User: The target is a bacterial thioredoxin, a small redox protein, and the binder is an antibody Fv.

Target: MAVEYTDANFKEKVLDSEKLTMVDFWAEWCGPCRAIGPVVEELSKEYNGSVNIGKVNVDQNPQLSINYGITSIPAIIFVKGGKVVDKLVGAQPKSNFVKKIEALK

Starting design: VH: QVQLVQSGAEVKKPGASVKVSCKASGYTFDFLAMHWVRQAPGQGLEWMGRIEVYSGSPKYAPRLQDRVTMTRDTSTSTVYMELSSLRSEDTAVYYCAREDDGSPDYWGQGTTVTVSS VL: DVVMTQSPLSLPVTLGQPASISCKSSQSLRSSIGKSLLNWFQQRPGQSPRRLIYWASKRASGVPDRFSGSGSGTDFTLKISRVEAEDVGVYYCMQSRYDPLTFGQGTRLEIK

Co-folded model of the target and the binder:
């Protein structure tokens, strides 16, 4: 299950983690966000225990959107060691997420 | 180039159903949702719903949700809209429209559906 | 449902002069990432609608720069700086912030 990241839990669950974390910034009104939602859920199950995978609803978590300069969604950031190490913007096939994860983990 | 080609005009009697097709080409048919919008003669635009092409999951306008079904066939790059229990007020031009950047950007040519006794 | 109200509903304009169309929503269309999810469409006589503006002010690809959108929240404006003969048609605003998506009633632009 993809973890729900919030303004309140992001430091503990993402920034303080030593694992690679993939973060999906989304909103209900965003069509491409809705399209990749199932892909993110599949990946969270496949990488359970090795890579943290979760999502941020930008309408409920405006501080995270501000902090990471999110002005277009879907935006996927990859965080390792408390730092953003890569970013993907826009809907992508599952294989492109897998390639990024494997290169960064 | 993007093209959305819809099926031809239909004449139906009240109580019947109609199924309109919309074949997409010129882009990857998987991530961009397809909307359906209709326009009664001399009237404005009414959103009917959308279908997420990747998952096949639809979202319908509440006014129509009991009568509308949207489906897609990824092997033919085609979406379908079916409206049942037709009434004379369903006489309209029916458009499919691809979603990009959060709203319909490319529209099909329209399909005229006439419901008359 | 979000109600979208356009004014005027009929807009006669002299060729070469500016035109302005107002659209108001019954609730704010601003998202938390700073986009207002208001869209403008043009429908020329006998044709399918064409997207002009999305995110309140972003011009769609291939749309002439004489079309501009402005506004945020609940009050929006479409402007045509110099109306040309090809601009005749009906203009619709549409909100995409909330399901169901809803359109304004349309503004018929005519050359007088």
């Amino acid at each position: 299950m993809a973890v729900e990241y919030t303004d309140a839990n992001f430091k503990e669950k993402v920034l303080d983690s030593e694992k690679l974390t993939m973060v999906d910034f989304w909103a209900e009104w965003c069509g491409p966000c809705r399209a990749i939602g199932p892909v993110v859920e599949e990946l969270s199950k496949e990488y359970n225990g090795s890579v943290n995978i979760g999502k941020v609803n930008v309408d409920q978590n405006p501080q995270l959107s501000i902090n990471y300069g999110i002005t277009s969604i879907p935006a996927i950031i990859f965080v390792k060691g408390g730092k953003v190490v890569d970013k993907l913007v826009g809907a992508q096939p599952k294989s492109n997420f897998v390639k990024k994860i494997e290169a960064l983990k | 180039q993007v093209q959305l080609v819809q099926s031809g005009a239909e004449v139906k009697k009240p109580g019947a159903s109609v199924k309109v097709s919309c074949k997409a080409s010129g882009y990857t048919f998987d991530f961009l949702a397809m909307h359906w919008v209709r326009q009664a003669p001399g009237q404005g635009l009414e959103w009917m719903g959308r279908i997420e092409v990747y998952s096949g999951s639809p979202k319908y306008a509440p006014r129509l949700q009991d009568r509308v079904t949207m489906t897609r066939d990824t092997s033919t790059s085609t979406v379908y809209m079916e409206l049942s229990s037709l009434r004379s007020e369903d006489t309209a031009v029916y458009y499919c429209a691809r979603e990009d950047d959060g709203s319909p950007d490319y529209w099909g040519q329209g399909t005229t559906v006439t419901v008359s006794s | 449902d979000v109600v979208m109200t356009q004014s005027p509903l009929s807009l006669p304009v002299t060729l070469g002069q500016p035109a302005s169309i107002s659209c108001k929503s019954s609730q704010s269309l601003r998202s938390s990432i700073g986009k207002s999810l208001l869209n403008w469409f043009q429908q020329r006589p006998g044709q399918s609608p064409r997207r002009l503006i999305y995110w309140a002010s972003k011009r769609a690809s291939g749309v002439p720069d004489r079309f501009s959108g402005s506004g945020s929240g609940t009050d929006f404006t479409l402007k045509i700086s110099r109306v040309e003969a090809e601009d005749v048609g009906v203009y619709y605003c549409m909100q995409s912030r909330y399901d169901p998506l809803t359109f304004g009633q349309g503004t018929r632009l005519e050359i007088k």

What is the site like?

Expert: It spans Trp29 and its neighbours, a helix carrying Arg34 and Ala35, and loops around Asp59 and Ile70. Target residues have no prefix, while H: and L: mark the binder's heavy and light chains, numbered sequentially rather than by an antibody scheme. All structures and binding outcomes here are computed, not measured.

User: How would H:Y54P with L:S32D change the binder's engagement with the target?

Expert: The pair greatly weakens predicted engagement, so the starting design remains the running best. H:Tyr54 only grazes Ala35 and Val39, while L:Ser32 hydrogen-bonds to Asp59 and the backbone of Val58. The variant has no reliable pose. Aspartate may repel Asp59 and proline may distort its loop, but their effects cannot be separated.

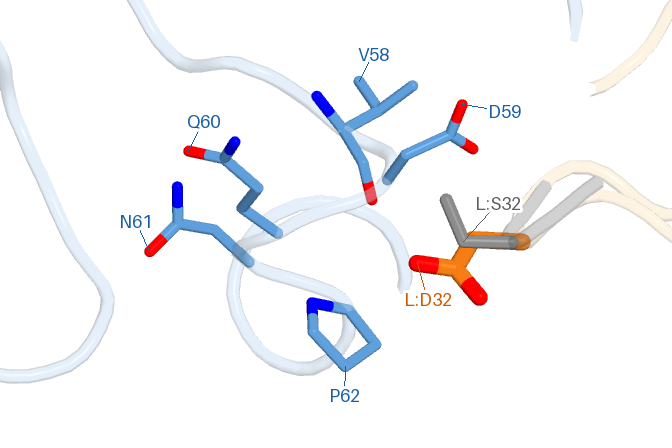
L:S32D beside Val58, Asp59 and Pro62, with the old side chain gray, the new one orange and target residues blue. Throughout, dashed lines are the polar contacts of just the one model drawn; the text goes by what most predictions agree on, which may be fewer bonds.

User: Does L:S32G count as a stronger binder, a weaker binder or no change?

Expert: A stronger binder, by prediction, and the new running best. Glycine gives up serine's side-chain hydrogen bonds but keeps the one from its backbone to Asp59. H:Tyr54 now rests against Ala35, and L:Arg97 against Asp59. Glycine's small size or flexibility may let this loop, CDR-L1, settle more comfortably.

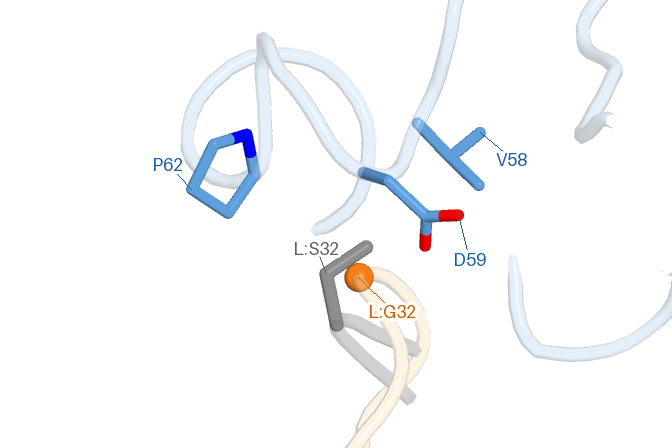
L:S32G beside Val58, Asp59 and Pro62.

User: How does a design with H:R50E, L:S31K and L:S96L bind compared with the running best?

Expert: It is expected to bind far more weakly and is dropped. In the running best, H:Arg50 lies against Arg34 despite their like charges, L:Ser31 contacts Trp29, and L:Ser96 brushes it. Glutamate might seem to suit Arg34, while the larger lysine and leucine could crowd Trp29, but no dependable pose shows either effect.

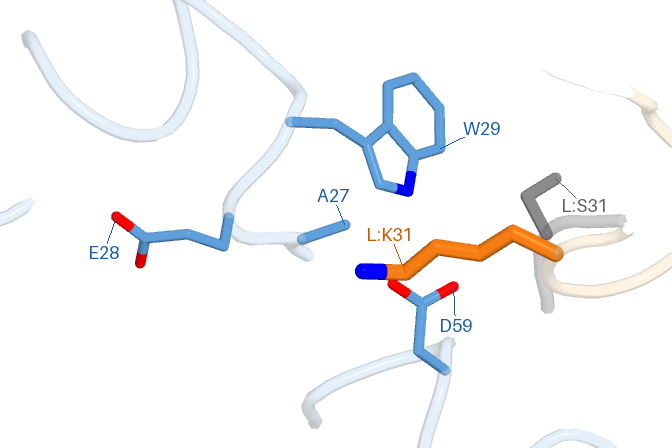
L:S31K laid onto the earlier design's pose, near Glu28, Trp29 and Asp59.

User: Is a design with H:Y54T and L:G32D worse at binding than the running best?

Expert: Yes, it is predicted to be worse, so neither is kept. Threonine loses tyrosine's packing against Ala35 and Val39, only skimming the former. L:Asp32 meets Asp59 and Pro62, trading a backbone hydrogen bond for neighbouring negative charges. These costs seem to outweigh a new salt bridge between H:Arg50 and Glu28.

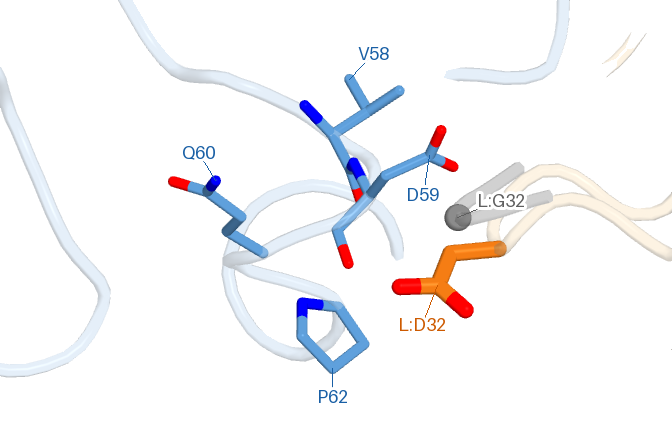
L:G32D beside Val58, Asp59 and Pro62.

User: Do H:L32I, H:Y54E and L:I33E together raise binding?

Expert: They don't; they sharply lower predicted binding and are discarded. Beforehand, H:Leu32 hardly reaches Pro32, H:Tyr54 covers Ala35 and Val39, and L:Ile33 nestles among Trp29, Val58, Ile70 and Thr71. The variant cannot be placed reliably. Burying a charge in that largely nonpolar niche is a plausible cause, though not isolated.

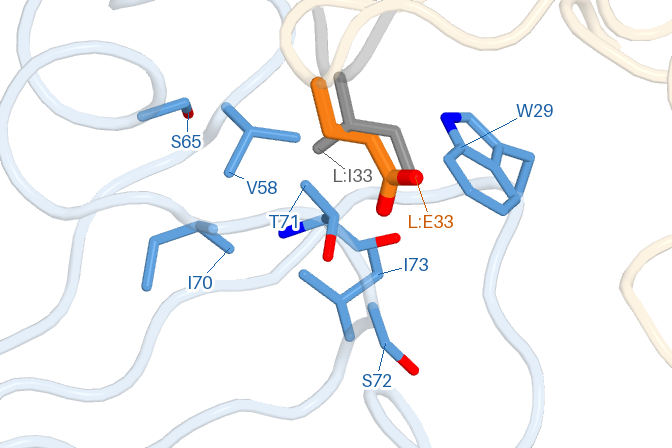
L:I33E among Trp29, Val58, Ile70 and Thr71.

User: What would H:F31I do to engagement?

Expert: It leaves modelled engagement about unchanged, and phenylalanine stays. H:Phe31, in CDR-H1, contacts Ala35, Ile36, Ala91 and Gln92. Isoleucine contacts Pro32, Ala35 and Ala91, while H:Tyr54 picks up Pro38. This patch appears to accept either hydrophobic shape.

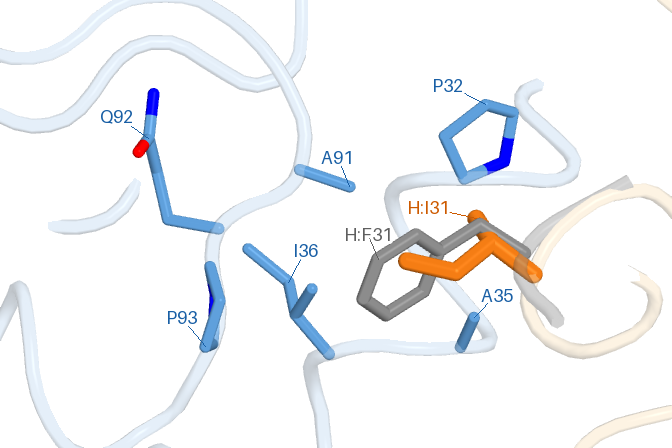
H:F31I near Pro32, Ala35, Ile36 and Ala91.

User: Sort the combination of H:Y54Q, H:D101E and L:S31T: stronger binder, weaker binder or no change.

Expert: Stronger binder in the predictions, and all three carry forward. L:Thr31 lies against Trp29 as serine does, perhaps fitting the ring better with its extra methyl. However, H:Gln54 only grazes Ala35, H:Phe31 loses its packing there, and neither acid at H:101 steadily touches the target. The contacts do not clearly explain the gain.

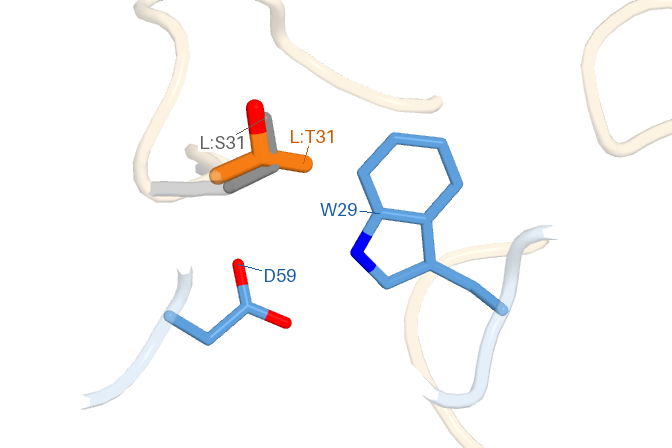
L:S31T beside Trp29 and Asp59.

User: Describe how a design with H:Q54R and L:R97I binds compared with the running best.

Expert: It is predicted to bind more tightly and becomes the running best. In CDR-L3, L:Ile97 exchanges arginine's salt bridge with Asp59 for packing against Trp29, and L:Trp55 joins it there. H:Arg54 makes fuller contact with Ala35 than glutamine. A better nonpolar enclosure for Trp29 may repay the lost bridge, though either substitution could supply the gain.

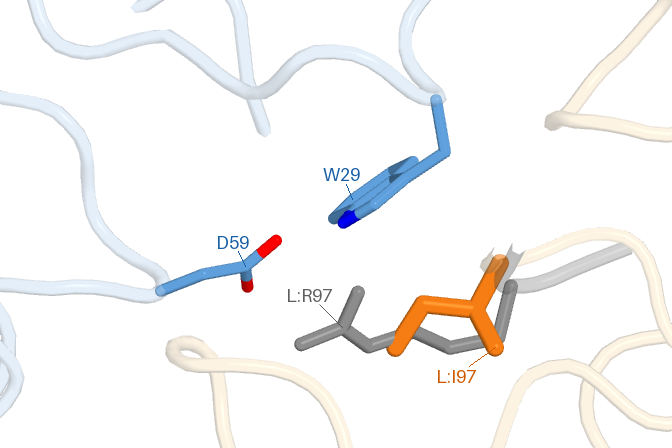
L:R97I beside Trp29 and Asp59.

User: Do H:R50H, H:R54Y and H:E99N make a worse binder than the running best?

Expert: Yes, a far worse one by prediction, so the running best stands. There, H:Arg50 contacts Arg34, H:Arg54 contacts Ala35, and H:Glu99 in CDR-H3 both salt-bridges Arg34 and hydrogen-bonds to the Gly31 backbone. Neutral asparagine cannot form that bridge, which may matter, but no trustworthy pose emerges to show it.

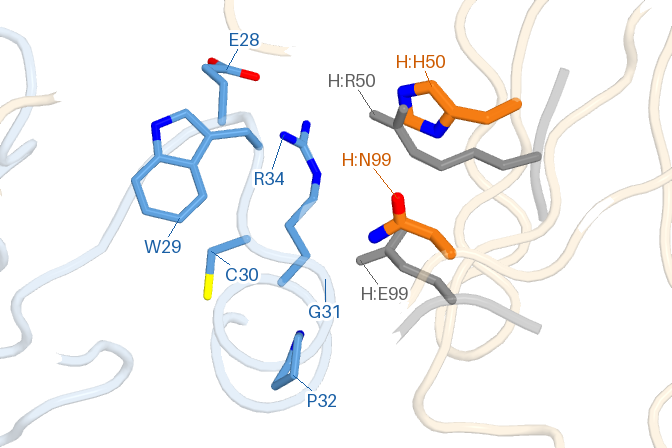
H:E99N and H:R50H near Trp29, Gly31 and Arg34.

User: Say whether combining H:E99D, L:G32S and L:K58N raises binding.

Expert: It doesn't; computed binding falls steeply, and none is kept. The variant's placement is uncertain. Aspartate retains H:Glu99's charge but may fall short of Arg34 and Gly31, while serine reverses the favorable change beside Asp59. L:Lys58 has no steady target contact to lose.

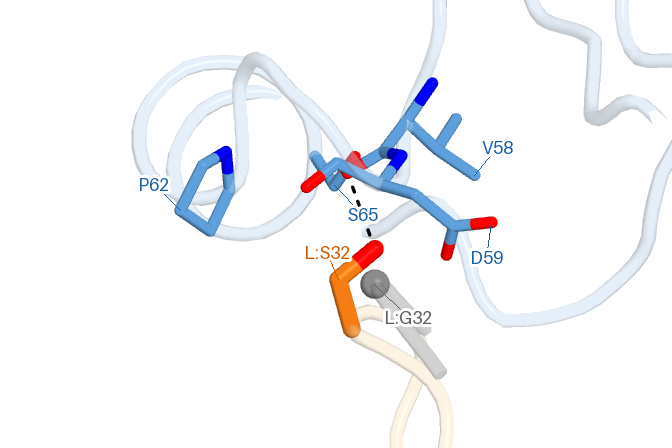
L:G32S near Val58, Asp59, Pro62 and Ser65.

User: How would H:A33V with L:I97L change engagement?

Expert: Predicted engagement weakens greatly, and the pair is dropped. H:Ala33 just brushes Arg34, whereas valine presses against Gly31. Leucine still contacts Trp29, but L:Trp55 loses its packing there, as does H:Arg50 on Arg34. Added bulk or altered branching may displace these neighbours.

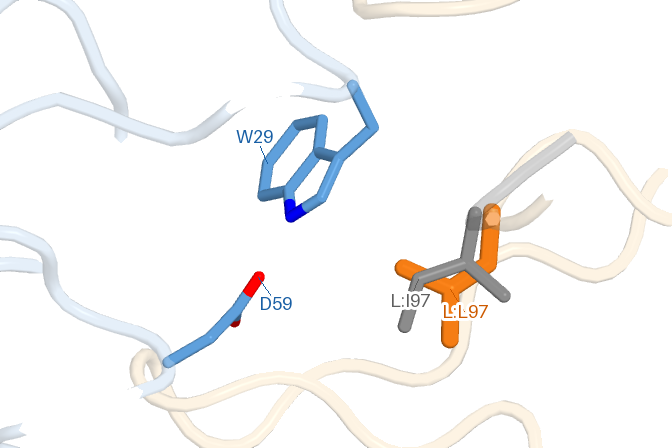
L:I97L beside Trp29 and Asp59.

User: Where does L:I97V fall: stronger binder, weaker binder or no change?

Expert: Weaker binder, as modelled, so isoleucine stays. Valine, a carbon smaller, scarcely reaches Trp29, and L:Trp55 also loses its packing on that ring. Isoleucine's reach seems to hold this cluster together.

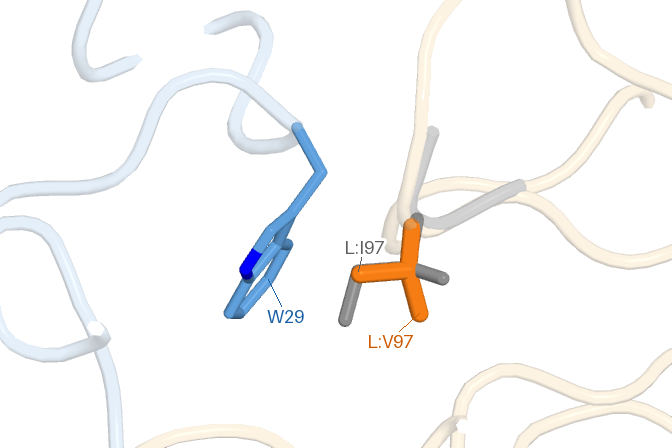
L:I97V beside Trp29.

User: How does a design with H:E52G, H:R54Y and L:G32S compare with the running best?

Expert: It is expected to bind far more weakly and is set aside. Glycine removes H:Glu52's packing and salt bridge with Arg34. H:Tyr54 reaches Val39 as well as Ala35, and L:Ser32 hydrogen-bonds to Val58 and Asp59, but the backbone bond from L:32 disappears. L:Ile33 also loses Ile70, and L:Trp55 loses Trp29. The missing bridge and looser packing could both contribute.

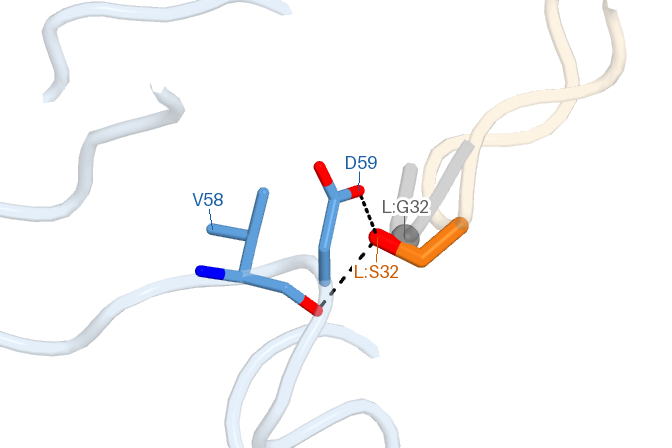
L:G32S beside Val58 and Asp59.

User: Is a design with just H:E99D and L:G32S worse than the running best?

Expert: Yes, predicted binding is far worse, so nothing carries forward. No reliable pose shows what becomes of the bonds to Gly31, Arg34 and Asp59. This pair suffices for a large loss without L:K58N, but the shorter acid cannot take sole blame, since serine is already less favored than glycine.

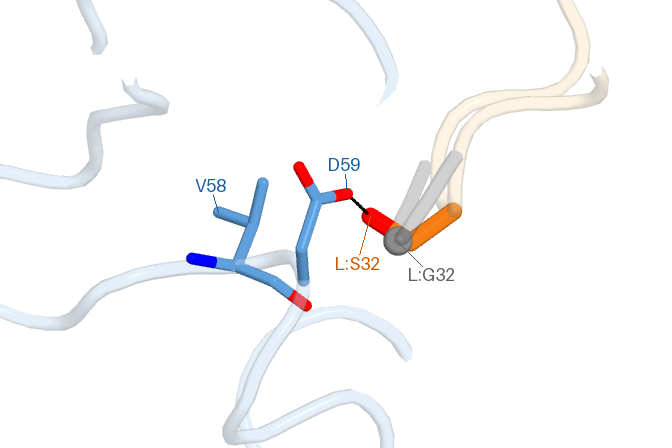
L:G32S with Val58 and Asp59.

User: Does L:T31H raise binding?

Expert: It doesn't; it lowers predicted binding greatly, and threonine stays. L:Thr31 sits against Trp29, whereas the histidine variant has no dependable pose. Its ring may be too bulky for a space that accepts serine and threonine.

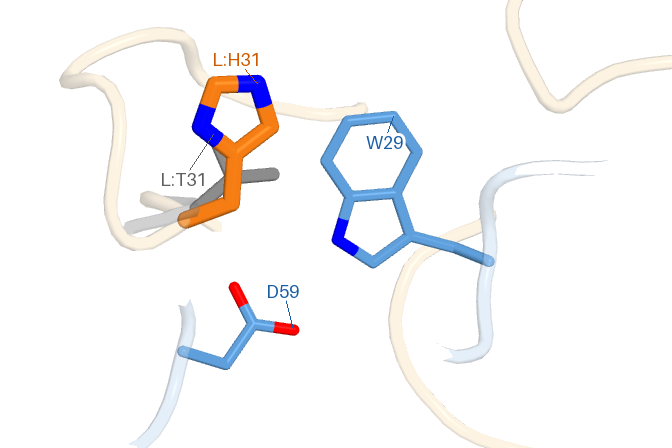
L:T31H beside Trp29 and Asp59.

User: Which design is best overall?

Expert: The one carrying H:Y54R, H:D101E, L:S31T, L:S32G and L:R97I, which is predicted to bind far better than the start, with a confidently modelled interface.

Final design: VH: QVQLVQSGAEVKKPGASVKVSCKASGYTFDFLAMHWVRQAPGQGLEWMGRIEVRSGSPKYAPRLQDRVTMTRDTSTSTVYMELSSLRSEDTAVYYCAREDEGSPDYWGQGTTVTVSS VL: DVVMTQSPLSLPVTLGQPASISCKSSQSLRTGIGKSLLNWFQQRPGQSPRRLIYWASKRASGVPDRFSGSGSGTDFTLKISRVEAEDVGVYYCMQSIYDPLTFGQGTRLEIK

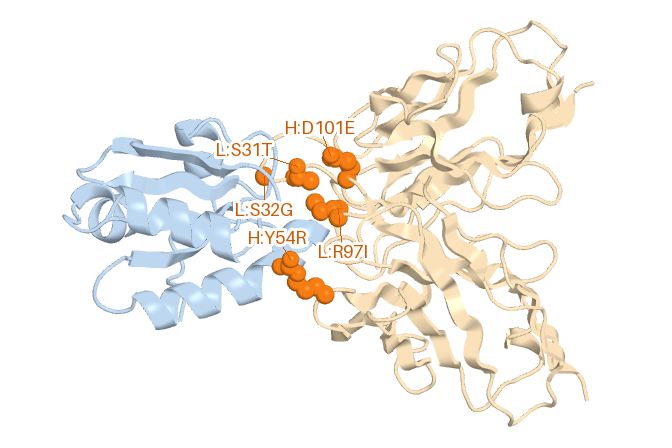
The final complex, with the target pale blue, the binder pale orange and side chains that differ from the start as orange spheres.

User: What does this target want from a binder?

Expert: The predictions favor a snug, mostly nonpolar enclosure for Trp29, built from L:Ile33, L:Leu37, L:Trp55 and L:Ile97, with a small side chain at L:31 and glycine at L:32 beside Asp59. They also favor keeping H:Glu52 and H:Glu99 paired with Arg34, although neither is changed alone. Near Ala35, H:31 accepts phenylalanine or isoleucine, while the preference at H:54 remains unresolved.

Single substitutions argue against histidine at L:31 and against shortening L:Ile97. Combined ones suggest, less firmly, avoiding acids at L:32 or L:33, and avoiding shorter or neutral replacements for the glutamates facing Arg34.